# Fitting an antibody to a bacterial single-stranded DNA-binding protein

Burying a nonpolar side chain is usually favorable, but burying a charge or a backbone polar group is costly unless a partner replaces the lost water. The site considered here, on a single-stranded DNA-binding protein from Morganellaceae, poses both problems at once: a helix mixes charged and hydrophobic residues, and the neighboring strands and loops expose their backbone. All structures and effects described below come from computational prediction, and binding has not been measured.

Target sequence: MELLNKVQLIARLGSSPKDNLKYSERNGEAMTYFSVAINRHDSEGKPITDWFNISAYGKIAEIAANFGQKGQLVYIEAKLQPTNNSCSIIMNFQTGVFRVLPNSRNTNAGAQNG

Starting antibody Fv: VH: EVKLEESGGGLVQPGGSMKLSCAASGFNFKKYRMDWVRQSPEKGLEWVAEIQVKKGKPAIHYAESVKGRFTVSRDDSKSSVYLQMNSLRAEDTGIYYCSGVVYLYWGQGTLVTVSA VL: QVVLTQSPGIMSASPGEKVTITCSASSSLNEIYWFQQKPGTSPKLWIYSTSSLQSGVPARFRGSGSGTSYSLTISRMEAEDAATYYCQQFLQTPDTFGGGTKLEIK

Modelled complex:
């Protein structure tokens, strides 16, 4: 019996993943981290930006670093990884998808809350 | 502006050895893994080896068909990656490419012919 | 290792015709890449992450698929699209390529 642990986000990159690309000294595995933003409104109509930090490992980190730039609309698949007192959003070779999406609006109008 | 240039190919007898070089420019070479890929009419494109960033001991992986015979290395001060090929076989014949930045950039290739 | 099987091996299409090239994987994948290669040149990354077009690739190209079944589609064949197309995966070592599809203009 297989259980499900999957995170899907359509969000705008808050940072360029290439800026944090590094390789582990132990085994040479690529790693990066970056933020994404989702704009919404609260129950009172006030604009809110939800920020999510994504950590990527392995070849998916290299994909994100190569093709991702701050401000781009991206589709992400990842998983939740428990940490001390919290959960991390982790992309790896088994669970990671990183895709740059066409920007359907001219400029960054849909992401101006960030 | 990004440029990868392979060299060192040629004609070699079965059982012989050859060293290929790939010189890179136009990107931050030491931050990226590099791959060797070869191409032949019989097998098409075939991944040969990868070498990760050199920070201590880089991770290196080989295709099963070349493991034990080929050795990949890199020299970040020269922005170069190398492929030492030993115990060459006719099936190793092909055009050898280096590729960087997760297959985004490819060199023009260098021909290796292994023939008696 | 993940075996990628492309179909067809060779095909011809007239200008304006819709073209579909398939790539079947022996086990489920997250993403695949497509490369275009013309005679005498190196492969060029054409589609990354299954469906994202590389810079400079005409909008008539589309990539799609998931799991074990992927495709590259040209909505309207142009003479310049004649080339060999390769699918590839590199998320699971060893990295593997499909056998290629040679696309010719009629």
């Amino acid at each position: 019996m297989e259980l499900l642990n999957k995170v899907q986000l359509i969000a705008r990159l808050g940072s360029s993943p290439k800026d944090n690309l590094k390789y582990s000294e132990r085994n040479g595995e690529a790693m990066t981290y970056f933020s994404v933003a989702i704009n919404r409104h609260d129950s009172e109509g006030k604009p809110i930006t939800d920020w999510f930090n994504i950590s990527a490992y392995g070849k998916i980190a290299e994909i994100a670093a190569n093709f991702g730039q701050k401000g781009q609309l991206v589709y992400i698949e990842a998983k939740l990884q428990p940490t001390n007192n919290s959960c991390s959003i982790i992309m790896n070779f088994q669970t990671g998808v990183f895709r740059v999406l066409p920007n359907s609006r001219n400029t960054n109008a849909g992401a101006q809350n960030g | 502006e990004v440029k990868l240039e392979e060299s060192g190919g040629g004609l070699v007898q079965p059982g012989g050895s050859m060293k290929l070089s790939c010189a890179a420019s136009g990107f931050n070479f030491k931050k990226y893994r590099m791959d060797w890929v070869r191409q032949s009419p019989e097998k098409g494109l075939e991944w040969v080896a990868e070498i990760q960033v050199k920070k201590g001991k880089p991770a290196i992986h080989y295709a099963e068909s070349v493991k034990g015979r080929f050795t990949v290395s890199r020299d970040d001060s020269k922005s170069s990656v190398y492929l030492q090929m030993n115990s060459l076989r006719a099936e190793d014949t092909g055009i050898y490419y280096c590729s960087g930045v997760v297959y985004l950039y490819w060199g023009q290739g260098t021909l290796v012919t292994v023939s008696a | 290792q993940v075996v990628l099987t492309q179909s067809p091996g060779i095909m011809s299409a007239s200008p304006g015709e819709k073209v579909t090239i398939t790539c079947s994987a022996s086990s489920s994948l997250n993403e695949i890449y497509w490369f275009q290669q013309k005679p005498g040149t190196s492969p060029k990354l054409w589609i990354y992450s299954t469906s994202s077009l590389q810079s400079g690739v005409p909008a008539r190209f589309r990539g799609s698929g998931s799991g074990t079944s992927y495709s590259l589609t040209i909505s309207r064949m142009e003479a310049e699209d004649a080339a060999t197309y390769y699918c590839q995966q590199f998320l699971q070592t060893p990295d593997t390529f499909g056998g290629g599809t040679k696309l010719e203009i009629k």

Antibody residues carry H: (heavy chain) or L: (light chain), and target residues have no prefix. Numbering is sequential along each chain. Every variant is built on, and compared with, the running best, initially the starting Fv.

## 1. H:K31->Q

In CDR-H1, H:K31 hydrogen-bonds to Y23 through its backbone. With glutamine, predicted binding is unchanged, and the mutation is not kept. The bond persists, as expected of a contact that does not use the side chain.

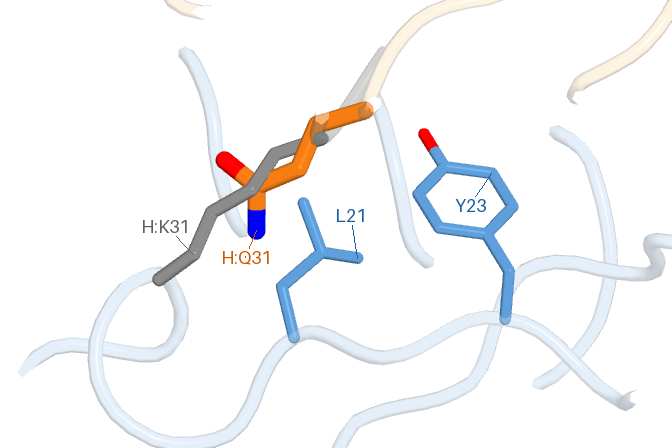
H:K31->Q near L21 and Y23, with the old side chain gray, the new one orange and target residues blue. Only one of the repeated predictions is pictured each time, with dashes for its possible hydrogen bonds; the text follows the consensus of the predictions, so the two can differ.

## 2. H:E50->Q

H:E50, in CDR-H2, forms a salt bridge with K59 on the target helix. The mutation is predicted to impair binding severely, and no reliable complex emerges. Glutamine preserves the shape but removes the charge, suggesting that K59 needs a carboxylate here.

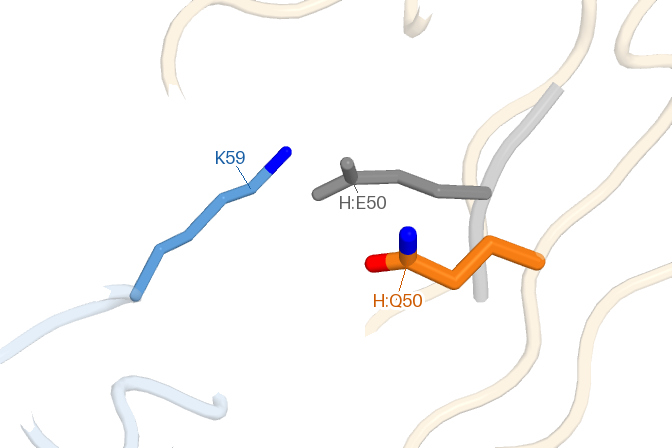
H:E50->Q beside K59.

## 3. L:F90->L

L:F90, in CDR-L3, lies against K59 and I63, and its backbone hydrogen-bonds to K59. The variant is predicted to bind more tightly and becomes the running best. Leucine retains these contacts, while neighboring L:L91 now reaches I60. The smaller hydrophobe may let the loop settle against the helix.

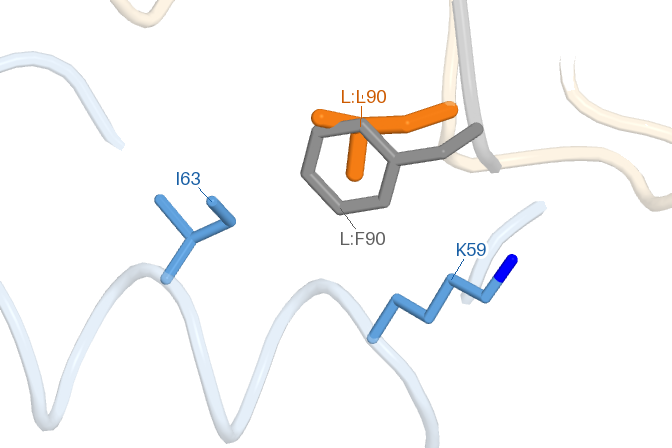
L:F90->L with K59 and I63.

## 4. H:Q52->N/H:V53->P

Both CDR-H2 residues rest against Y23. Predicted binding is greatly improved, and the pair is carried forward. Both replacements still touch Y23, and H:N52 adds a hydrogen bond to the G28 backbone, although L:L90 loses its bond to K59. A shorter amide and a stiffer loop plausibly fit better, but their contributions are not separated here.

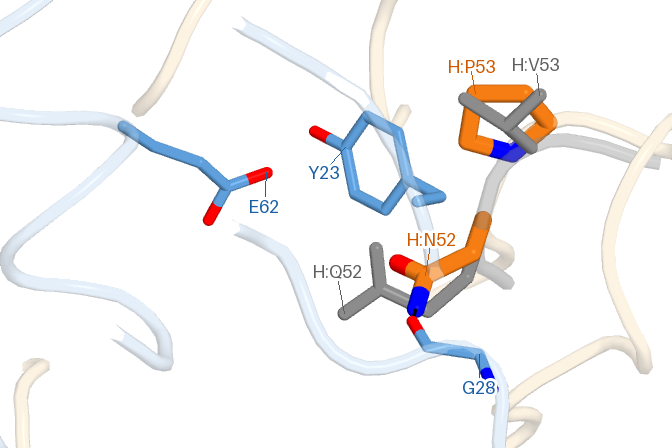
H:Q52->N/H:V53->P with Y23, G28 and E62.

## 5. L:E31->Q/L:D95->E

L:E31, in CDR-L1, touches V97 and bonds to the F98 backbone; L:D95, in CDR-L3, pairs with K59. These mutations are predicted to be very harmful. L:Q31 shifts to F93 and G96. L:E95 keeps the salt bridge, but H:E50 loses its own, and L:L90 no longer packs against the helix. Even conservative substitutions can apparently disturb the arrangement around K59.

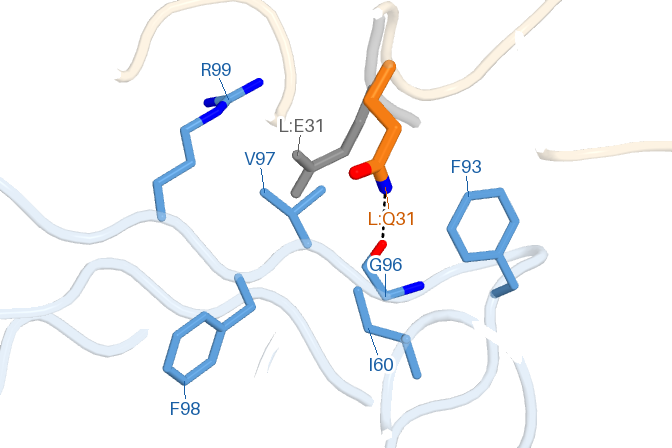
L:E31->Q with I60, F93 and G96 to R99.

## 6. H:A59->L/L:Y48->F

H:A59, in CDR-H2, touches G28, while the framework residue L:Y48 meets F67 and V100. The pair is predicted to be harmless, but offers no gain and is not retained. The same contacts remain, suggesting that the tyrosine's ring matters more than its hydroxyl.

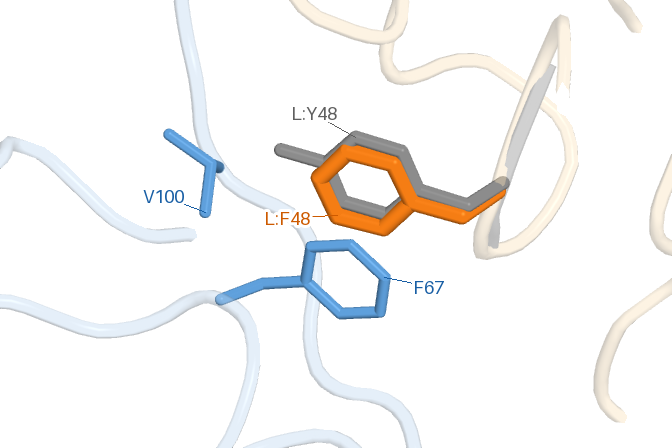
L:Y48->F beside F67 and V100.

## 7. L:S49->T

L:S49, in CDR-L2, hydrogen-bonds to the F98 backbone and, through its own backbone, to R99. Threonine is predicted to impair binding. It still touches R99 but makes neither bond, perhaps because its extra methyl group prevents a close approach to the strand.

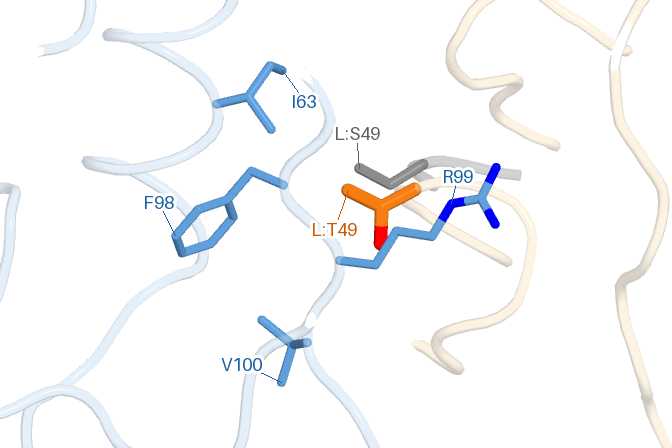
L:S49->T with I63, F98, R99 and V100.

## 8. H:R33->W/H:V102->K

H:R33, in CDR-H1, forms a salt bridge with E62 and lies against the like-charged K59; H:V102, in CDR-H3, also touches E62. Predicted binding is sharply reduced. The model cannot place the antibody with confidence, so any explanation is tentative: tryptophan cannot supply the salt bridge, and either replacement could crowd the helix.

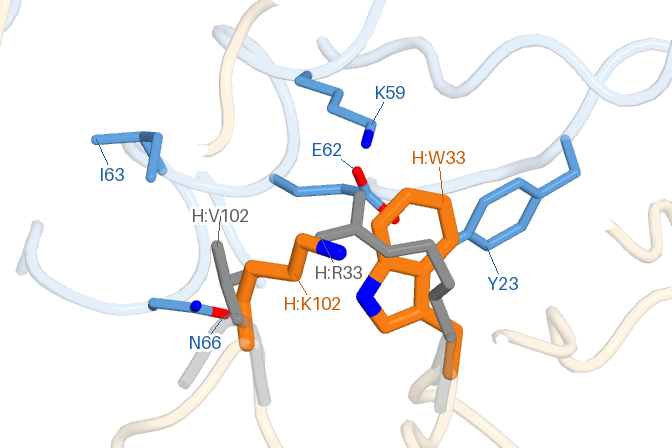
H:R33->W/H:V102->K with Y23, K59, E62, I63 and N66.

## 9. H:G56->H/L:L91->H

H:G56, in CDR-H2, has no persistent target contact, whereas L:L91 covers K59 and I60. The variant is predicted to bind more weakly. H:H56 gains a hydrogen bond to E25, but L:H91 turns toward Q94, and H:R33, L:L90 and L:T93 lose contacts with K59. The peripheral gain probably cannot offset this loosening.

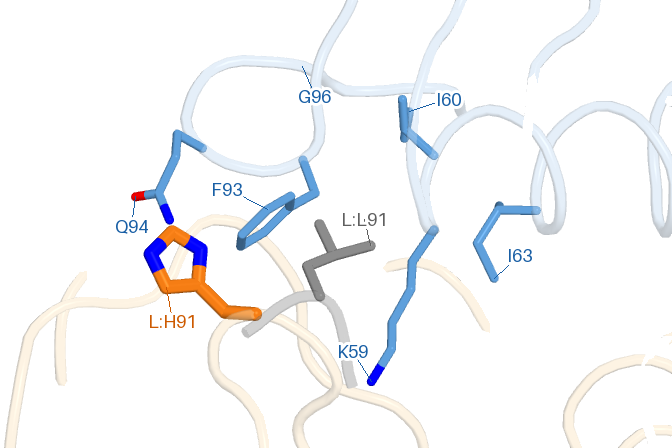
L:L91->H with K59, I60, I63, F93, Q94 and G96.

## 10. L:L91->V

Here the leucine against K59 and I60 is changed alone. Predicted binding is reduced. Valine only grazes F93 and Q94, and the salt bridge from H:E50 disappears, as does the packing of H:R33 and L:L90 against K59. Hydrophobicity alone seems insufficient without leucine's reach and shape.

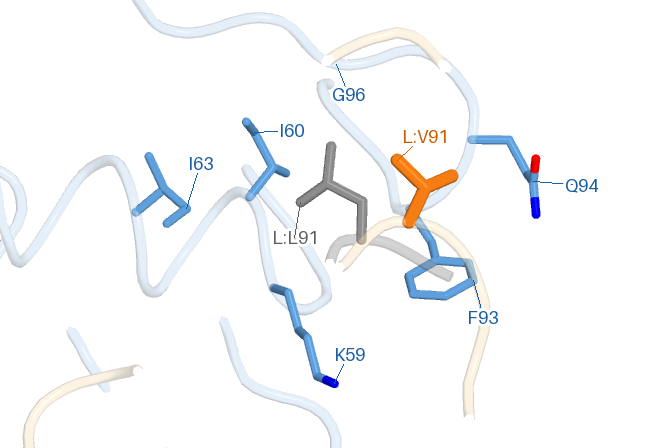
L:L91->V with K59, I60, I63, F93, Q94 and G96.

## 11. L:L90->F/L:L91->T

These adjacent leucines together cover K59, I60 and I63. Replacing them is predicted to be harmful. The restored phenylalanine keeps its position's contacts, but L:T91 scarcely reaches F93, and L:T93 loses its bond to K59. Given variants 3 and 10, both mutations may contribute.

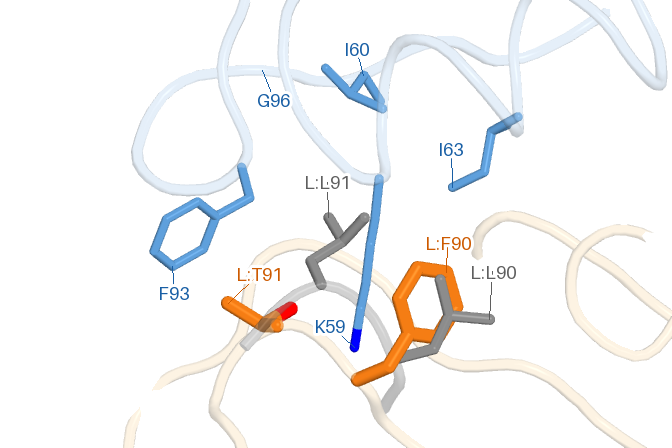
L:L90->F/L:L91->T with K59, I60, I63, F93 and G96.

## 12. H:G56->Y/L:L90->P

H:G56 lacks a steady partner, and L:L90 sits against K59 and I63. Together the mutations are predicted to impair binding. Tyrosine finds K22 and Y23, while proline makes only glancing contact with the helix. Lost packing is a likely cause, though replacing glycine may carry its own cost.

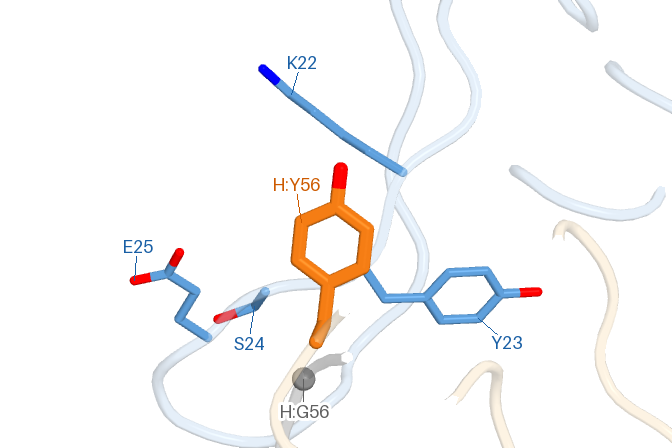
H:G56->Y with K22, Y23, S24 and E25.

## 13. L:L90->R/L:D95->G

Both original residues engage K59, the leucine by packing and the aspartate by charge. The variant is predicted to bind far more weakly, with no dependable binding geometry. Adding a positive charge beside the lysine while removing a negative one probably makes its surroundings repulsive.

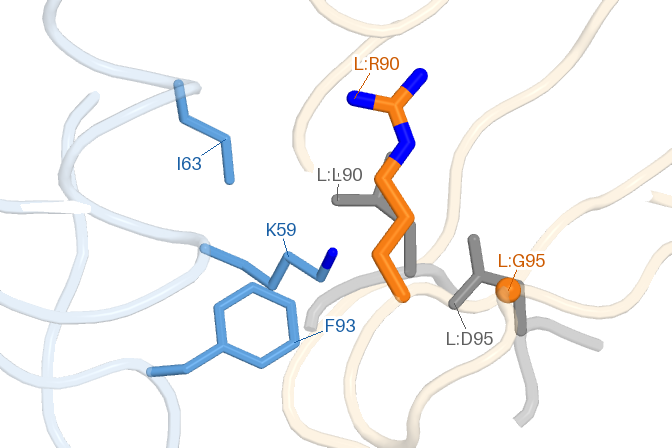
L:L90->R/L:D95->G with K59, I63 and F93.

## 14. H:K31->R

In the running best, H:K31 only brushes Y23. Arginine leaves predicted binding essentially unchanged and is not adopted. It hydrogen-bonds to the backbone of K18 and L21, but such bonds at the rim may merely replace bonds to water.

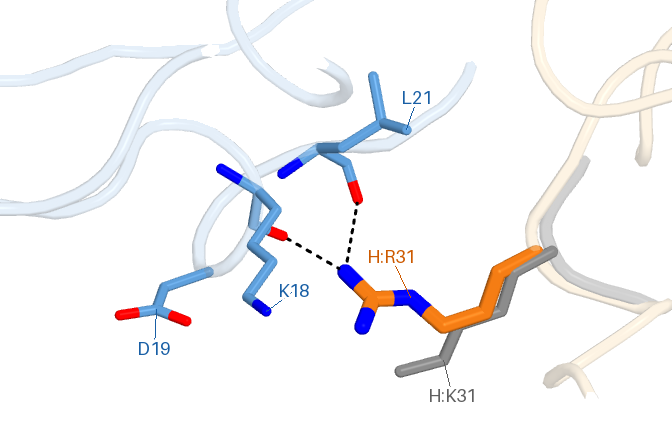
H:K31->R with K18, D19 and L21.

## 15. H:R33->N/L:T93->W

H:R33 pairs with E62, and L:T93, in CDR-L3, hydrogen-bonds to K59. A large reduction in binding is predicted. Asparagine touches Y23 instead, tryptophan finds no stable partner, and L:E31 loses its bond to F98. Giving up polar contacts with both helix charges probably outweighs any relief of repulsion between H:R33 and K59.

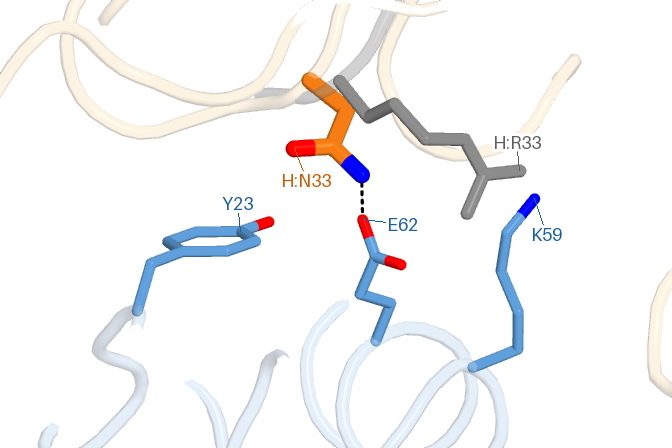
H:R33->N with Y23, K59 and E62.

## 16. H:P53->T

H:P53 lies against Y23. Threonine is predicted to be harmful. It makes little contact with the ring, suggesting that proline's shape or rigidity contributed to the gain in variant 4.

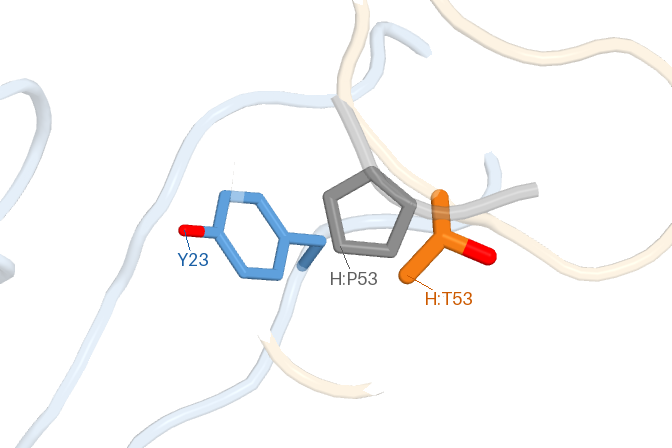
H:P53->T beside Y23.

## 17. H:Y32->R/L:S52->N

H:Y32, in CDR-H1, touches L21; L:S52, in CDR-L2, bonds to the V100 backbone. The pair is predicted to improve binding and enters the running best. H:R32 keeps L21 and adds a hydrogen bond to N66, while L:N52 keeps its bond and also packs against V100. H:R33 gains a backbone bond to Y23 and L:L90 regains its bond to K59, although L:E31 loses its bond to F98. Each replacement extends an existing contact, so either could explain the benefit.

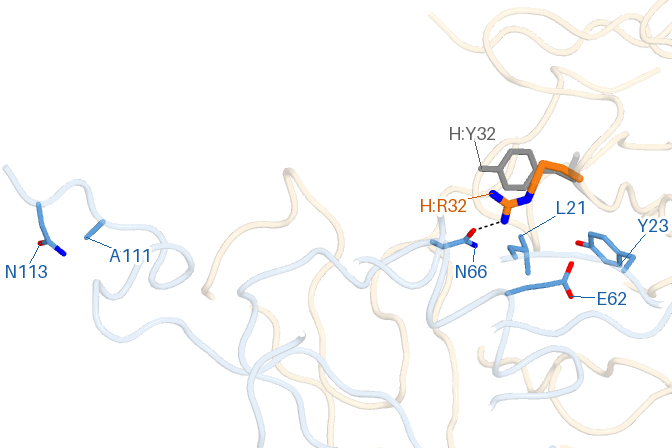
H:Y32->R with L21, Y23, E62, N66, A111 and N113.

## 18. L:N30->T/L:L91->E

L:N30, in CDR-L1, hydrogen-bonds to the backbone of F93, Q94 and G96, while L:L91 rests on K59 and I60. Predicted binding is reduced. L:T30 trades those bonds for a backbone bond to R99, and L:E91 lies against F93 instead of pairing with K59. Both mutations give up established contacts, and either may be responsible.

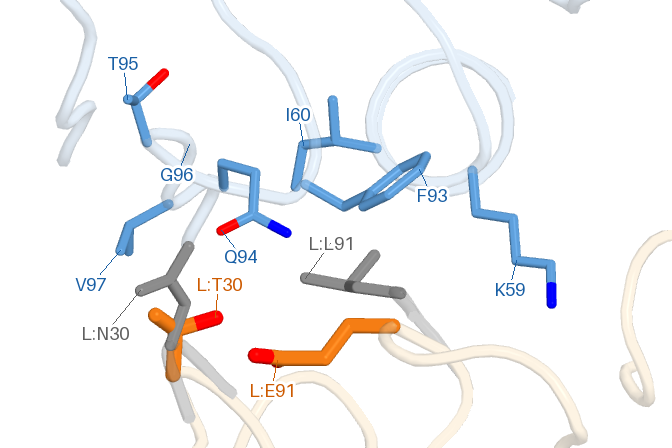
L:N30->T/L:L91->E with K59, I60 and F93 to V97.

## What the target asks of a binder

The best design overall is variant 17, which differs from the start by H:Y32->R/H:Q52->N/H:V53->P/L:S52->N/L:F90->L. It has a confidently modelled interface and is predicted to bind much more tightly than the starting Fv.

Final sequence: VH: EVKLEESGGGLVQPGGSMKLSCAASGFNFKKRRMDWVRQSPEKGLEWVAEINPKKGKPAIHYAESVKGRFTVSRDDSKSSVYLQMNSLRAEDTGIYYCSGVVYLYWGQGTLVTVSA VL: QVVLTQSPGIMSASPGEKVTITCSASSSLNEIYWFQQKPGTSPKLWIYSTSNLQSGVPARFRGSGSGTSYSLTISRMEAEDAATYYCQQLLQTPDTFGGGTKLEIK

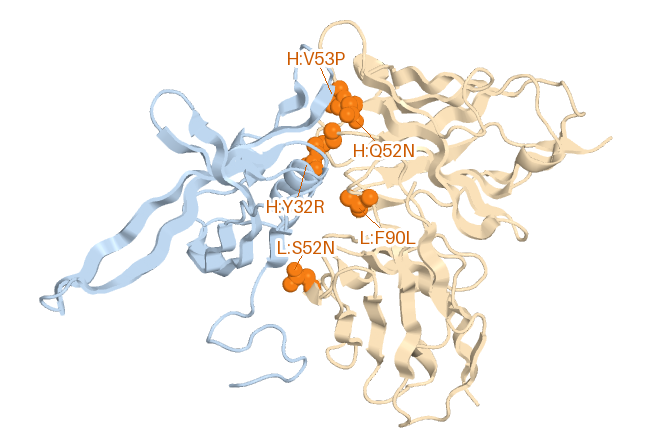
The final complex, with the target pale blue, the antibody pale orange and side chains that differ from the start as orange spheres.

The predictions favor an interface centered on K59, with carboxylates at H:E50 and L:D95, a hydroxyl at L:T93, and H:R33 pairing with nearby E62. The evidence is most direct for H:E50, the only one of these changed alone. Leucine is preferred at both L:L90 and L:L91, covering the K59 side chain, I60 and I63.

Around this center, the model favors H:N52 and H:P53 against Y23, a small serine at L:S49 for the strand backbone, and, less certainly, an amide at L:N30 for the adjoining loop. H:R32 and L:N52 are supported as a pair. H:K31 tolerates glutamine or arginine, and either tyrosine or phenylalanine appears to suit L:Y48 against F67.

The predictions argue against removing negative charge or adding positive charge around K59, shortening the CDR-L3 leucines or making them polar, and introducing a branch at L:S49. New contacts at the rim do not make up for a disrupted center in any of these modelled variants.